Side-chain replacements in a nanobody against an LprI-like protein

The target is a Roseobacteraceae protein containing a lysozyme inhibitor LprI-like N-terminal domain. The site spans several helices and loops near the start of the chain.

Target: MRLVCMFALLAATAPSWAAAQSFPCRSEATQMELTQCAYEDWQAADAELNRAWKIVKPKADRRGQGQGLLQAQRAWLQFRDATCDAERNQYEGGTIAPMIGFACLARVTRTRTQELWQYDY

Starting nanobody: QVQLQESGGGLVQAGGSLRLSCAASGNTFSFVNMGWYRQAPGKEREFVAAINFFGSTKYADSVKGRFTISRDNAKNTVYLQMNSLKPEDTAVYYCASLHSGYWGQGTQVTVSS

This is the structural model for those sequences.
């Protein structure tokens, strides 16, 4: 049994690893640099999601809808990891695979953030 | 599906050392960024240390220079080496999979004066 949140809701409990702004990956970068760029982009997307969550979750709570939204977010976390692992595994054994995984995580997270803003009322 | 199992806690004299371990099992992304948190009775859970995918580390000011976080990716395990322990380090220590929201059940560390 876990004592705290089991999803991407990081509250004030985790340090940020993201650069101040996400930045475009350079076309001439090494594979390691491209992987780090994709990782940092995902960290930025995660921070954006957490900002949205901190705004919309209390509003859902006041409407009596917070538990349903929390359950949806927990399911989304499992989806995020599974779908991006499947995408990464298409390149299994290649040095590009971690970059693909992080890029997928960033993309899926930004889509979810847009959906969360629909609860901003 | 993701499970985090802490071990290595116990009773130790002030000035002593302990090494905590957190073995992780589950999906690929549950082990990207890992952290240690602690909670003393009657207090809020607080950040102790974190290590990212590339091995970069961050520490709470209260433990800098005394604690070292490290990782062994082949074993899916993170470690917390705790040196120069003080009575105020007494707490339940929790391993966390950052960004995936998973926590271990905790391991008790007690530092006697």
């Amino acid at each position: 049994m876990r004592l705290v949140c089991m999803f991407a809701l990081l509250a004030a409990t985790a340090p940020s690893w993201a650069a101040a702004q996400s930045f475009p990956c350079r076309s001439e970068a090494t594979q390691m640099e491209l992987t780090q760029c994709a990782y940092e982009d995902w960290q930025a997307a995660d921070a954006e999601l957490n900002r949205a969550w901190k705004i919309v979750k209390p509003k859902a709570d006041r409407r009596g809808q917070g538990q349903g939204l929390l359950q949806a977010q927990r399911a989304w976390l499992q989806f995020r990891d599974a779908t991006c692992d499947a995408e990464r595994n298409q390149y299994e054994g290649g040095t590009i695979a971690p970059m693909i995984g992080f890029a997928c995580l960033a993309r899926v997270t930004r889509t979810r953030t847009q959906e969360l803003w629909q609860y901003d009322y | 599906q993701v499970q985090l199992q802490e071990s290595g806690g116990g009773l130790v004299q002030a000035g002593g050392s302990l090494r905590l371990s957190c073995a992780a099992s589950g999906n690929t992304f549950s082990f990207v960024n890992m952290g240690w948190y602690r909670q003393a009775p009657g207090k809020e859970r607080e950040f102790v240390a974190a290590i990212n995918f590339f091995g970069s580390t961050k520490y709470a000011d209260s433990v800098k220079g005394r604690f070292t976080i490290s990782r062994d990716n082949a074993k899916n395990t993170v470690y917390l080496q705790m040196n120069s322990l003080k009575p105020e380090d007494t707490a339940v220590y929790y391993c966390a999979s950052l960004h995936s929201g998973y926590w271990g059940q905790g391991t008790q560390v007690t530092v006697s004066s």

Every structure and binding outcome here is computed, not measured. Numbering is sequential along each chain, not by an antibody scheme. Replacements are always in the binder, and the starting nanobody is the initial running best.

1. Problem: Thr28Tyr with Phe54Ser would impair recognition. True? Solution: True; predicted recognition falls sharply. In the running best, Thr28 (CDR1) hydrogen-bonds to target Asp85 and rests against Arg88, while Phe54 (CDR2) covers target Thr35, Gln36 and Tyr39. Serine offers far less packing surface, but without a reliable new pose neither replacement can be singled out.

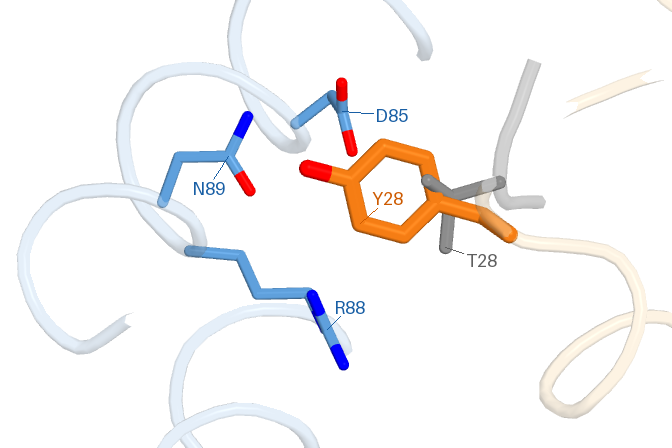
Thr28Tyr overlaid on the earlier pose near target Asp85 and Arg88, with the old side chain gray, the new orange and target residues blue. The close-ups each come from a single predicted structure, whose polar contacts are dashed; the discussion ignores those that don't recur across predictions.

2. Problem: How do Thr28Asn, His99Tyr and Ser100Glu alter the interaction? Solution: The predicted interaction is greatly diminished, and the pose is uncertain. His99 (CDR3) originally packs against target Trp42 and hydrogen-bonds to Gln43, Asp46 and, through its backbone, Arg80. Tyrosine may crowd that spot, and Glu100 could repel nearby target Asp81.

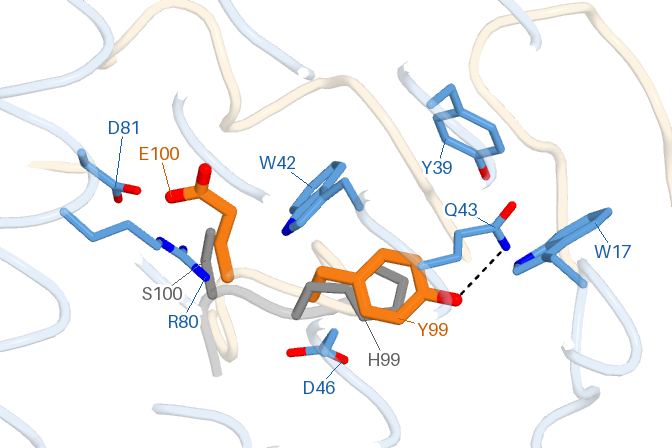
His99Tyr and Ser100Glu near target Trp42, Asp46, Arg80 and Asp81.

3. Problem: Do Lys58Phe and His99Leu make a stronger or weaker binder? Solution: Much weaker, by prediction. Lys58 (CDR2) lies along target Pro15 and Trp17 and hydrogen-bonds to the Ser16 backbone. Neither new side chain can form such bonds, a plausible cost, though no dependable pose confirms it.

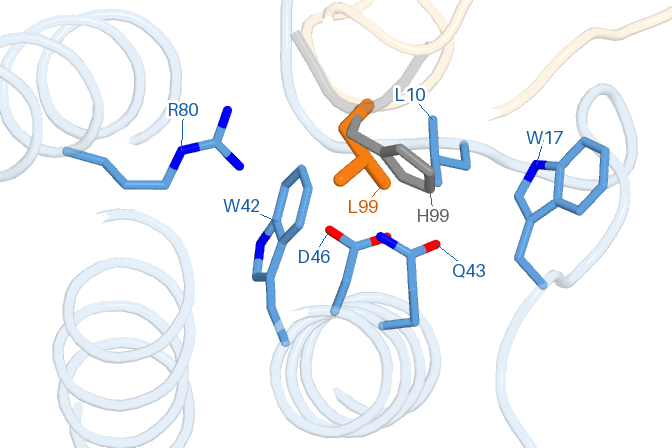
His99Leu overlaid on the earlier pose near target Trp42, Gln43 and Asp46.

4. Problem: What is the likely effect of Val32Ile, Phe54Ile and Lys58Ser? Solution: A large predicted loss in binding. Val32 (CDR1) nestles among target Tyr39, Trp42 and Phe102. Extra bulk there, a lost ring at 54 or shorter reach at 58 could each matter; the new contacts remain unresolved.

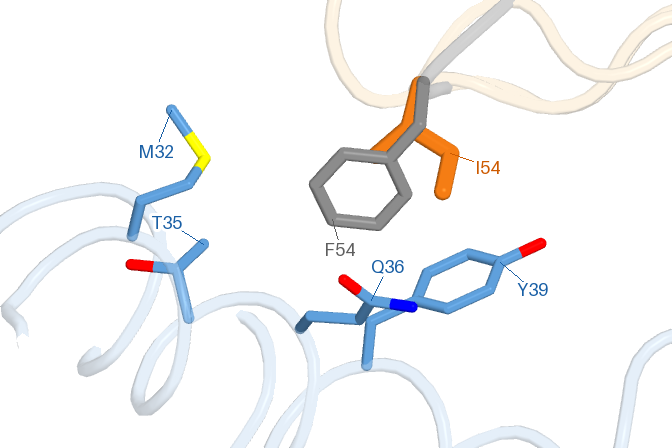
Phe54Ile overlaid on the earlier pose near target Thr35, Gln36 and Tyr39.

5. Problem: What verdict would you give Asn33Lys with Tyr102Ala? Solution: Very unfavourable; computed binding goes down, with no trustworthy pose. Asn33 (CDR1) packs against and hydrogen-bonds to target Tyr39, whereas binder Tyr102 (CDR3) only grazes target Gln78. Long, charged lysine may be a poor substitute for the compact amide.

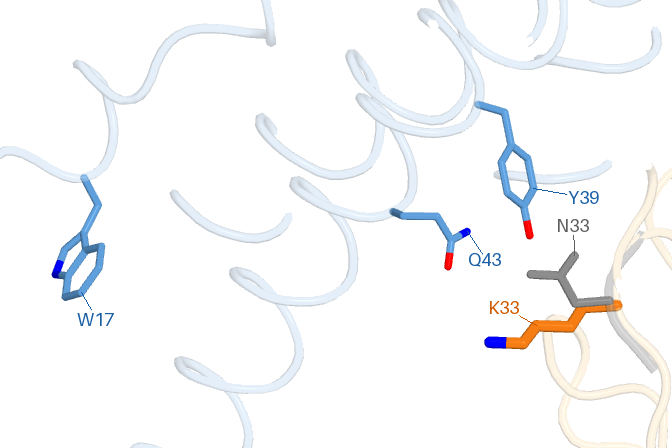
Asn33Lys near target Tyr39 and Gln43.

6. Problem: Do Phe53Glu, Leu98Val and Ser100Val improve binding, or are they a liability? Solution: A severe predicted liability, leaving the pose unsettled. Phe53 (CDR2) leans on target Tyr39 and Phe102, while the CDR3 positions make only glancing contact. Placing a carboxylate against those rings is probably costly.

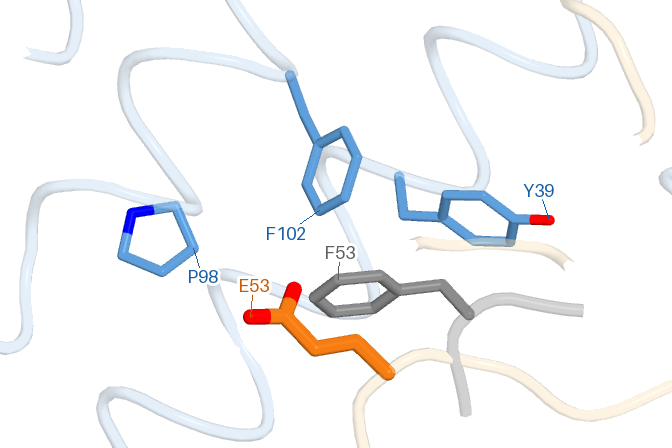
Phe53Glu near target Tyr39, Pro98 and Phe102.

7. Problem: Phe29Tyr with Asn52Ser would impair recognition. True? Solution: True; modelled recognition drops steeply. Phe29 (CDR1) sits against target Asp81, Cys84, Asp85, Gly101 and Leu105, and Asn52 (CDR2) against Trp17. The added hydroxyl may lack room, but no credible pose emerges to show it.

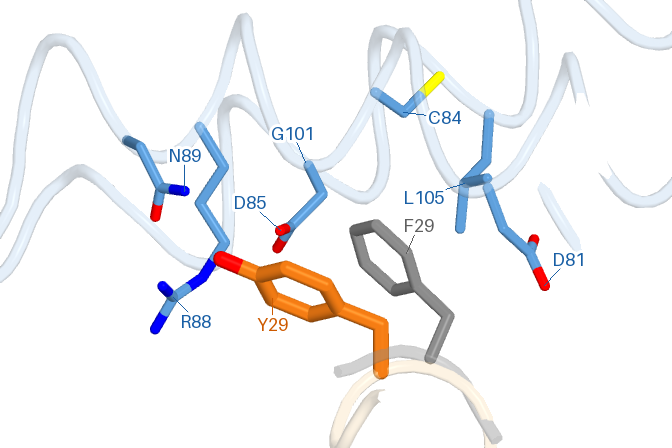
Phe29Tyr overlaid on the earlier pose near target Asp81, Asp85 and Leu105.

8. Problem: How do Phe29Asn, Phe53His and Phe54Met alter the interaction? Solution: It is heavily diminished in the prediction. Binder phenylalanines facing target Leu105, Phe102 and Tyr39 all go at once. Lost hydrophobic packing is a reasonable guess, since the variant cannot be placed with confidence.

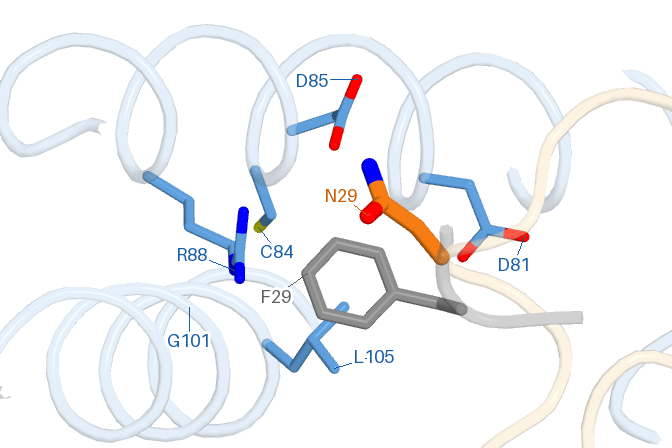
Phe29Asn overlaid on the earlier pose near target Cys84, Asp85 and Leu105.

9. Problem: Do Phe29Ser and Ala50Met make a stronger or weaker binder? Solution: Stronger, by prediction, and this design becomes the running best. Ser29 still packs against target Asp81 and Leu105, and now hydrogen-bonds to Asp85 through both side chain and backbone. Binder Asn27 also bonds to Asp85, Thr28 switches its Asp85 bond to its backbone, and Ser30 bonds to target Asp81. Met50 (CDR2), like alanine, touches target Pro15 and Trp17. Serine may let CDR1 settle against the aspartates, though methionine's larger surface could contribute too.

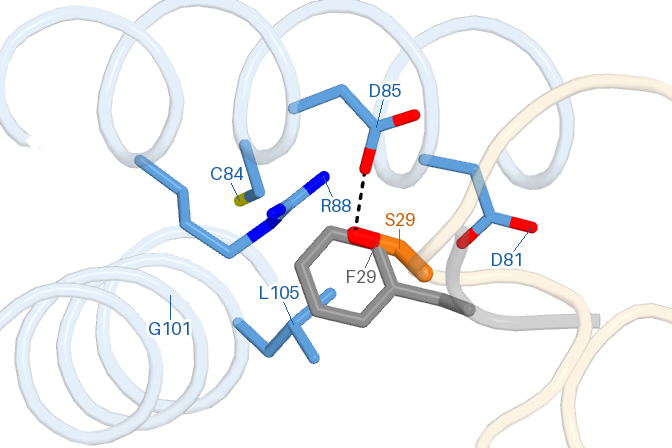
Phe29Ser near target Asp81, Asp85 and Leu105.

10. Problem: What is the likely effect of Ser29Thr, Phe53Trp and Ser100Asn? Solution: A predicted loss in binding. Thr29 keeps the bonds to target Asp85 but shifts its packing from Asp81 and Leu105 to Cys84, Asp85, Arg88 and Gly101. Trp53 adds target Pro98 to its Phe102 contact. Asn100 forfeits the hydrogen bonds that Ser100 makes to target Arg80 and Asp81 in the running best, which may outweigh the added packing.

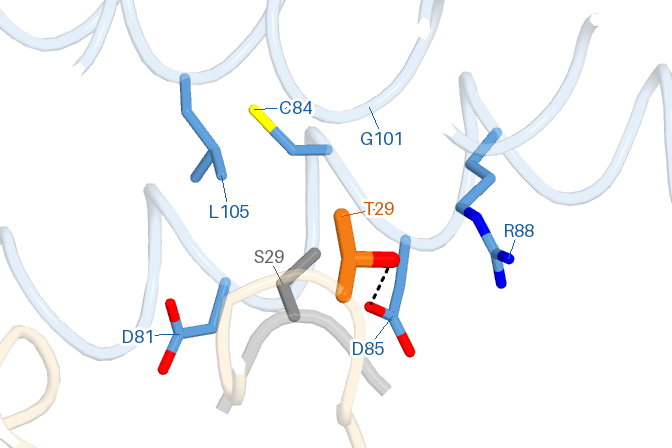
Ser29Thr near target Cys84, Asp85 and Arg88.

11. Problem: What verdict would you give Phe53Lys with Thr57Lys? Solution: Strongly unfavourable; predicted binding goes down and the pose is undetermined. Thr57 (CDR2) only brushes target Trp17, while Phe53 rests on target Phe102. Together with design 6, this suggests that neither charge suits position 53.

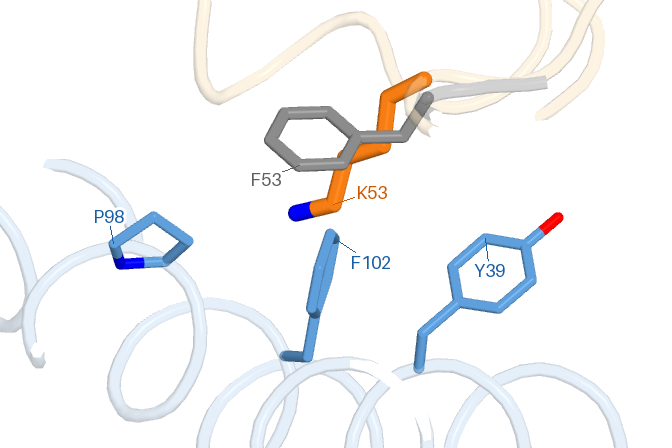
Phe53Lys overlaid on the earlier pose near target Tyr39 and Phe102.

12. Problem: Do Val32Phe and Leu98Val improve binding, or are they a liability? Solution: A computed liability. Binder Phe32 retains target Trp42 and Phe102 but trades Tyr39 for Leu105. Val98 loses leucine's faint contacts with target Phe7 and Trp17, and a backbone hydrogen bond between binder Gly101 and target Cys5 disappears. The ring may fit this aromatic cluster less well than valine.

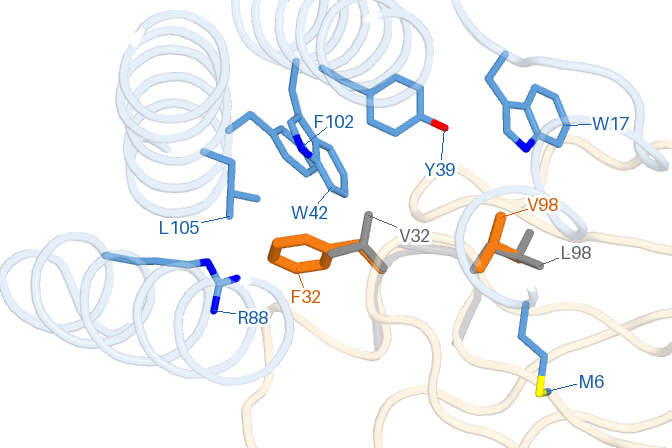
Val32Phe and Leu98Val near target Trp17, Tyr39, Trp42 and Phe102.

13. Problem: Ser30Gly with Ile51Asn would impair recognition. True? Solution: True; predicted recognition declines. Gly30 (CDR1) loses serine's hydrogen bond to target Asp81, while position 51 (CDR2) stays marginal to target Trp17. Binder Ser56 gains packing on Trp17, but binder Asn27 and Gly101 lose their bonds to target Asp85 and Cys5. A looser hold on the aspartates may be responsible.

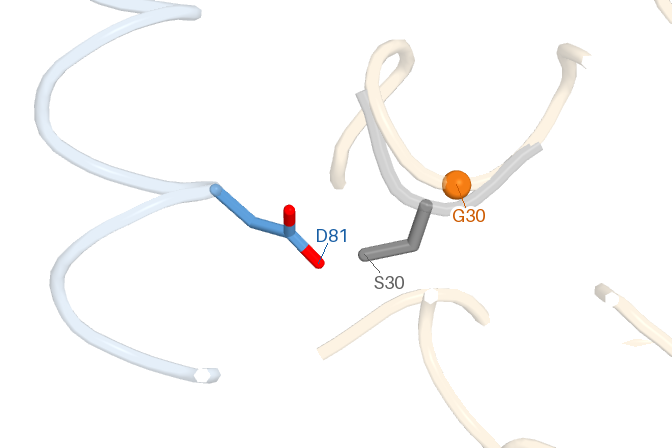
Ser30Gly near target Asp81.

14. Problem: How do Asn33Ser and Leu98Val alter the interaction? Solution: The modelled interaction is greatly diminished, with no reliable pose. Serine may be too short to reproduce Asn33's bond to target Tyr39. Leu98Val also appears in design 12, with a milder loss, which casts suspicion on position 33 without isolating it.

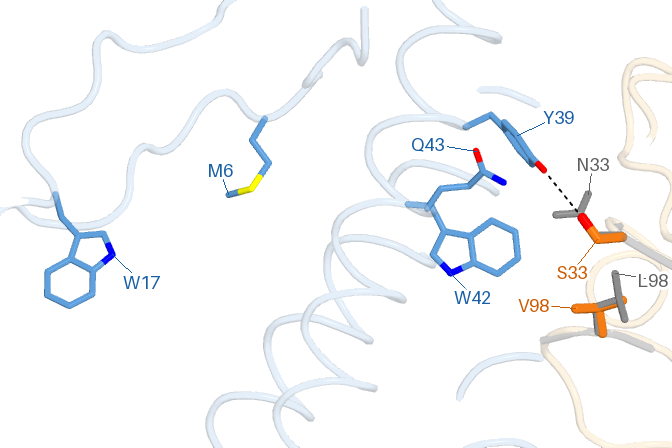
Asn33Ser and Leu98Val near target Trp17, Tyr39 and Gln43.

15. Problem: Do Met50Trp, Ile51Met and Asn52Met make a stronger or weaker binder? Solution: Far weaker, as computed. In the running best, Met50 and Asn52 both press against target Trp17, and Met50 also meets Pro15. Larger side chains may overcrowd this loop, though the resulting arrangement is unclear.

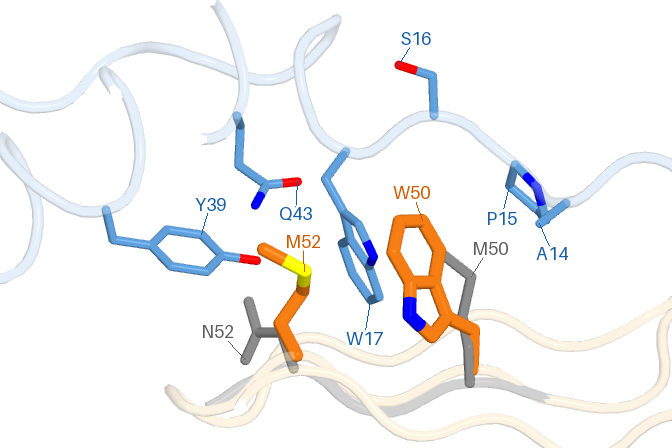
Met50Trp and Asn52Met overlaid on the earlier pose near target Pro15 and Trp17.

16. Problem: What is the likely effect of Phe53Tyr, Ser56Thr and His99Asn? Solution: A predicted gain in binding, so all are carried into the running best. Tyr53 preserves packing on target Phe102, and Thr56 (CDR2) turns a glancing contact with target Trp17 into packing. Asn99 keeps target Trp42 and the backbone bond to Arg80 but gives up Asp46. Binder Asn27 and Gly101 also lose their bonds to target Asp85 and Cys5. Threonine's methyl may help, but the contacts do not fully explain the gain.

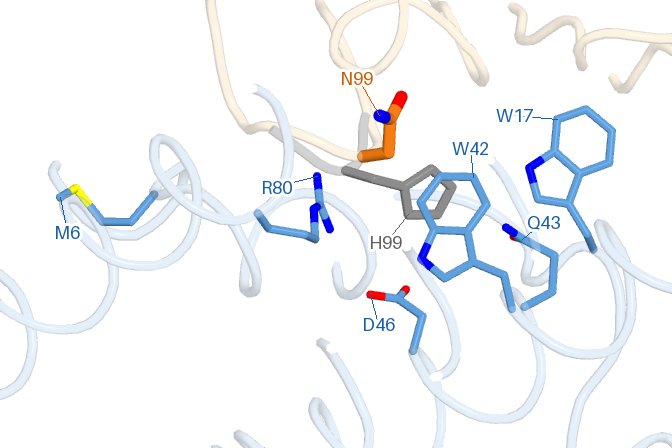
His99Asn near target Trp42, Asp46 and Arg80.

17. Problem: What verdict would you give Thr28Tyr with Phe54Lys? Solution: Very unfavourable; predicted binding goes down, without a convincing pose. In the running best, Thr28 hydrogen-bonds to target Arg88 and, through its backbone, Asp85. Phe54 spans target Met32, Thr35, Gln36, Tyr39 and Phe102, a largely nonpolar patch that probably suits lysine poorly. Thr28Tyr could equally be responsible.

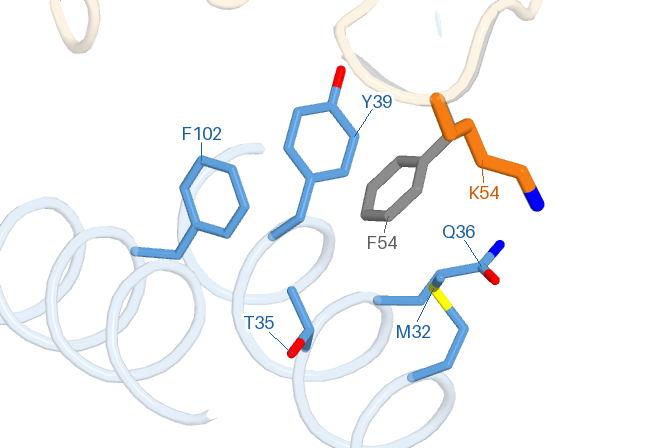
Phe54Lys overlaid on the earlier pose near target Met32, Tyr39 and Phe102.

The best overall is design 16, carrying Phe29Ser, Ala50Met, Phe53Tyr, Ser56Thr and His99Asn. Its predicted binding is far better than the start's, with moderate confidence in the interface.

Final nanobody: QVQLQESGGGLVQAGGSLRLSCAASGNTSSFVNMGWYRQAPGKEREFVAMINYFGTTKYADSVKGRFTISRDNAKNTVYLQMNSLKPEDTAVYYCASLNSGYWGQGTQVTVSS

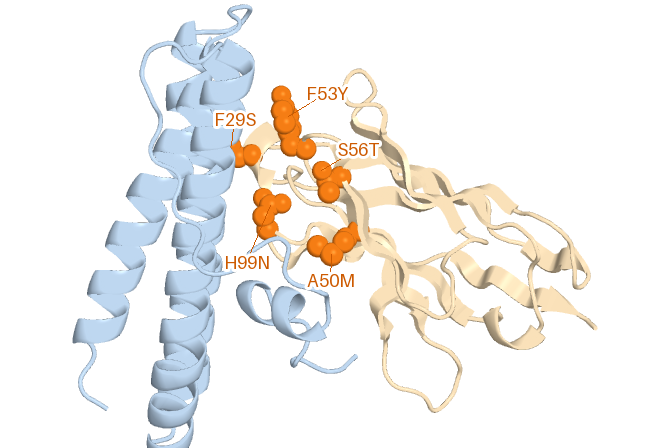
The final complex, with the target pale blue, the binder pale orange and side chains differing from the start as orange spheres.

What does this target want? The predictions favor small hydroxyl side chains at binder positions 28 to 30, facing target Asp81, Asp85 and Arg88, and serine at 100 for target Arg80 and Asp81. Against the target's Tyr39, Trp42 and Phe102 cluster, they favor compact Val32, the amides Asn33 and Asn99, and aromatic Tyr53 and Phe54. Binder Met50, Asn52, Thr56 and Lys58 cover the target loop from Pro15 to Trp17.

The predictions discourage charge at 53, removing the ring at 54, extra bulk at 28 or 32, tryptophan at 50, and replacing Asn33 or Lys58. Because every design combines replacements, each preference remains an inference.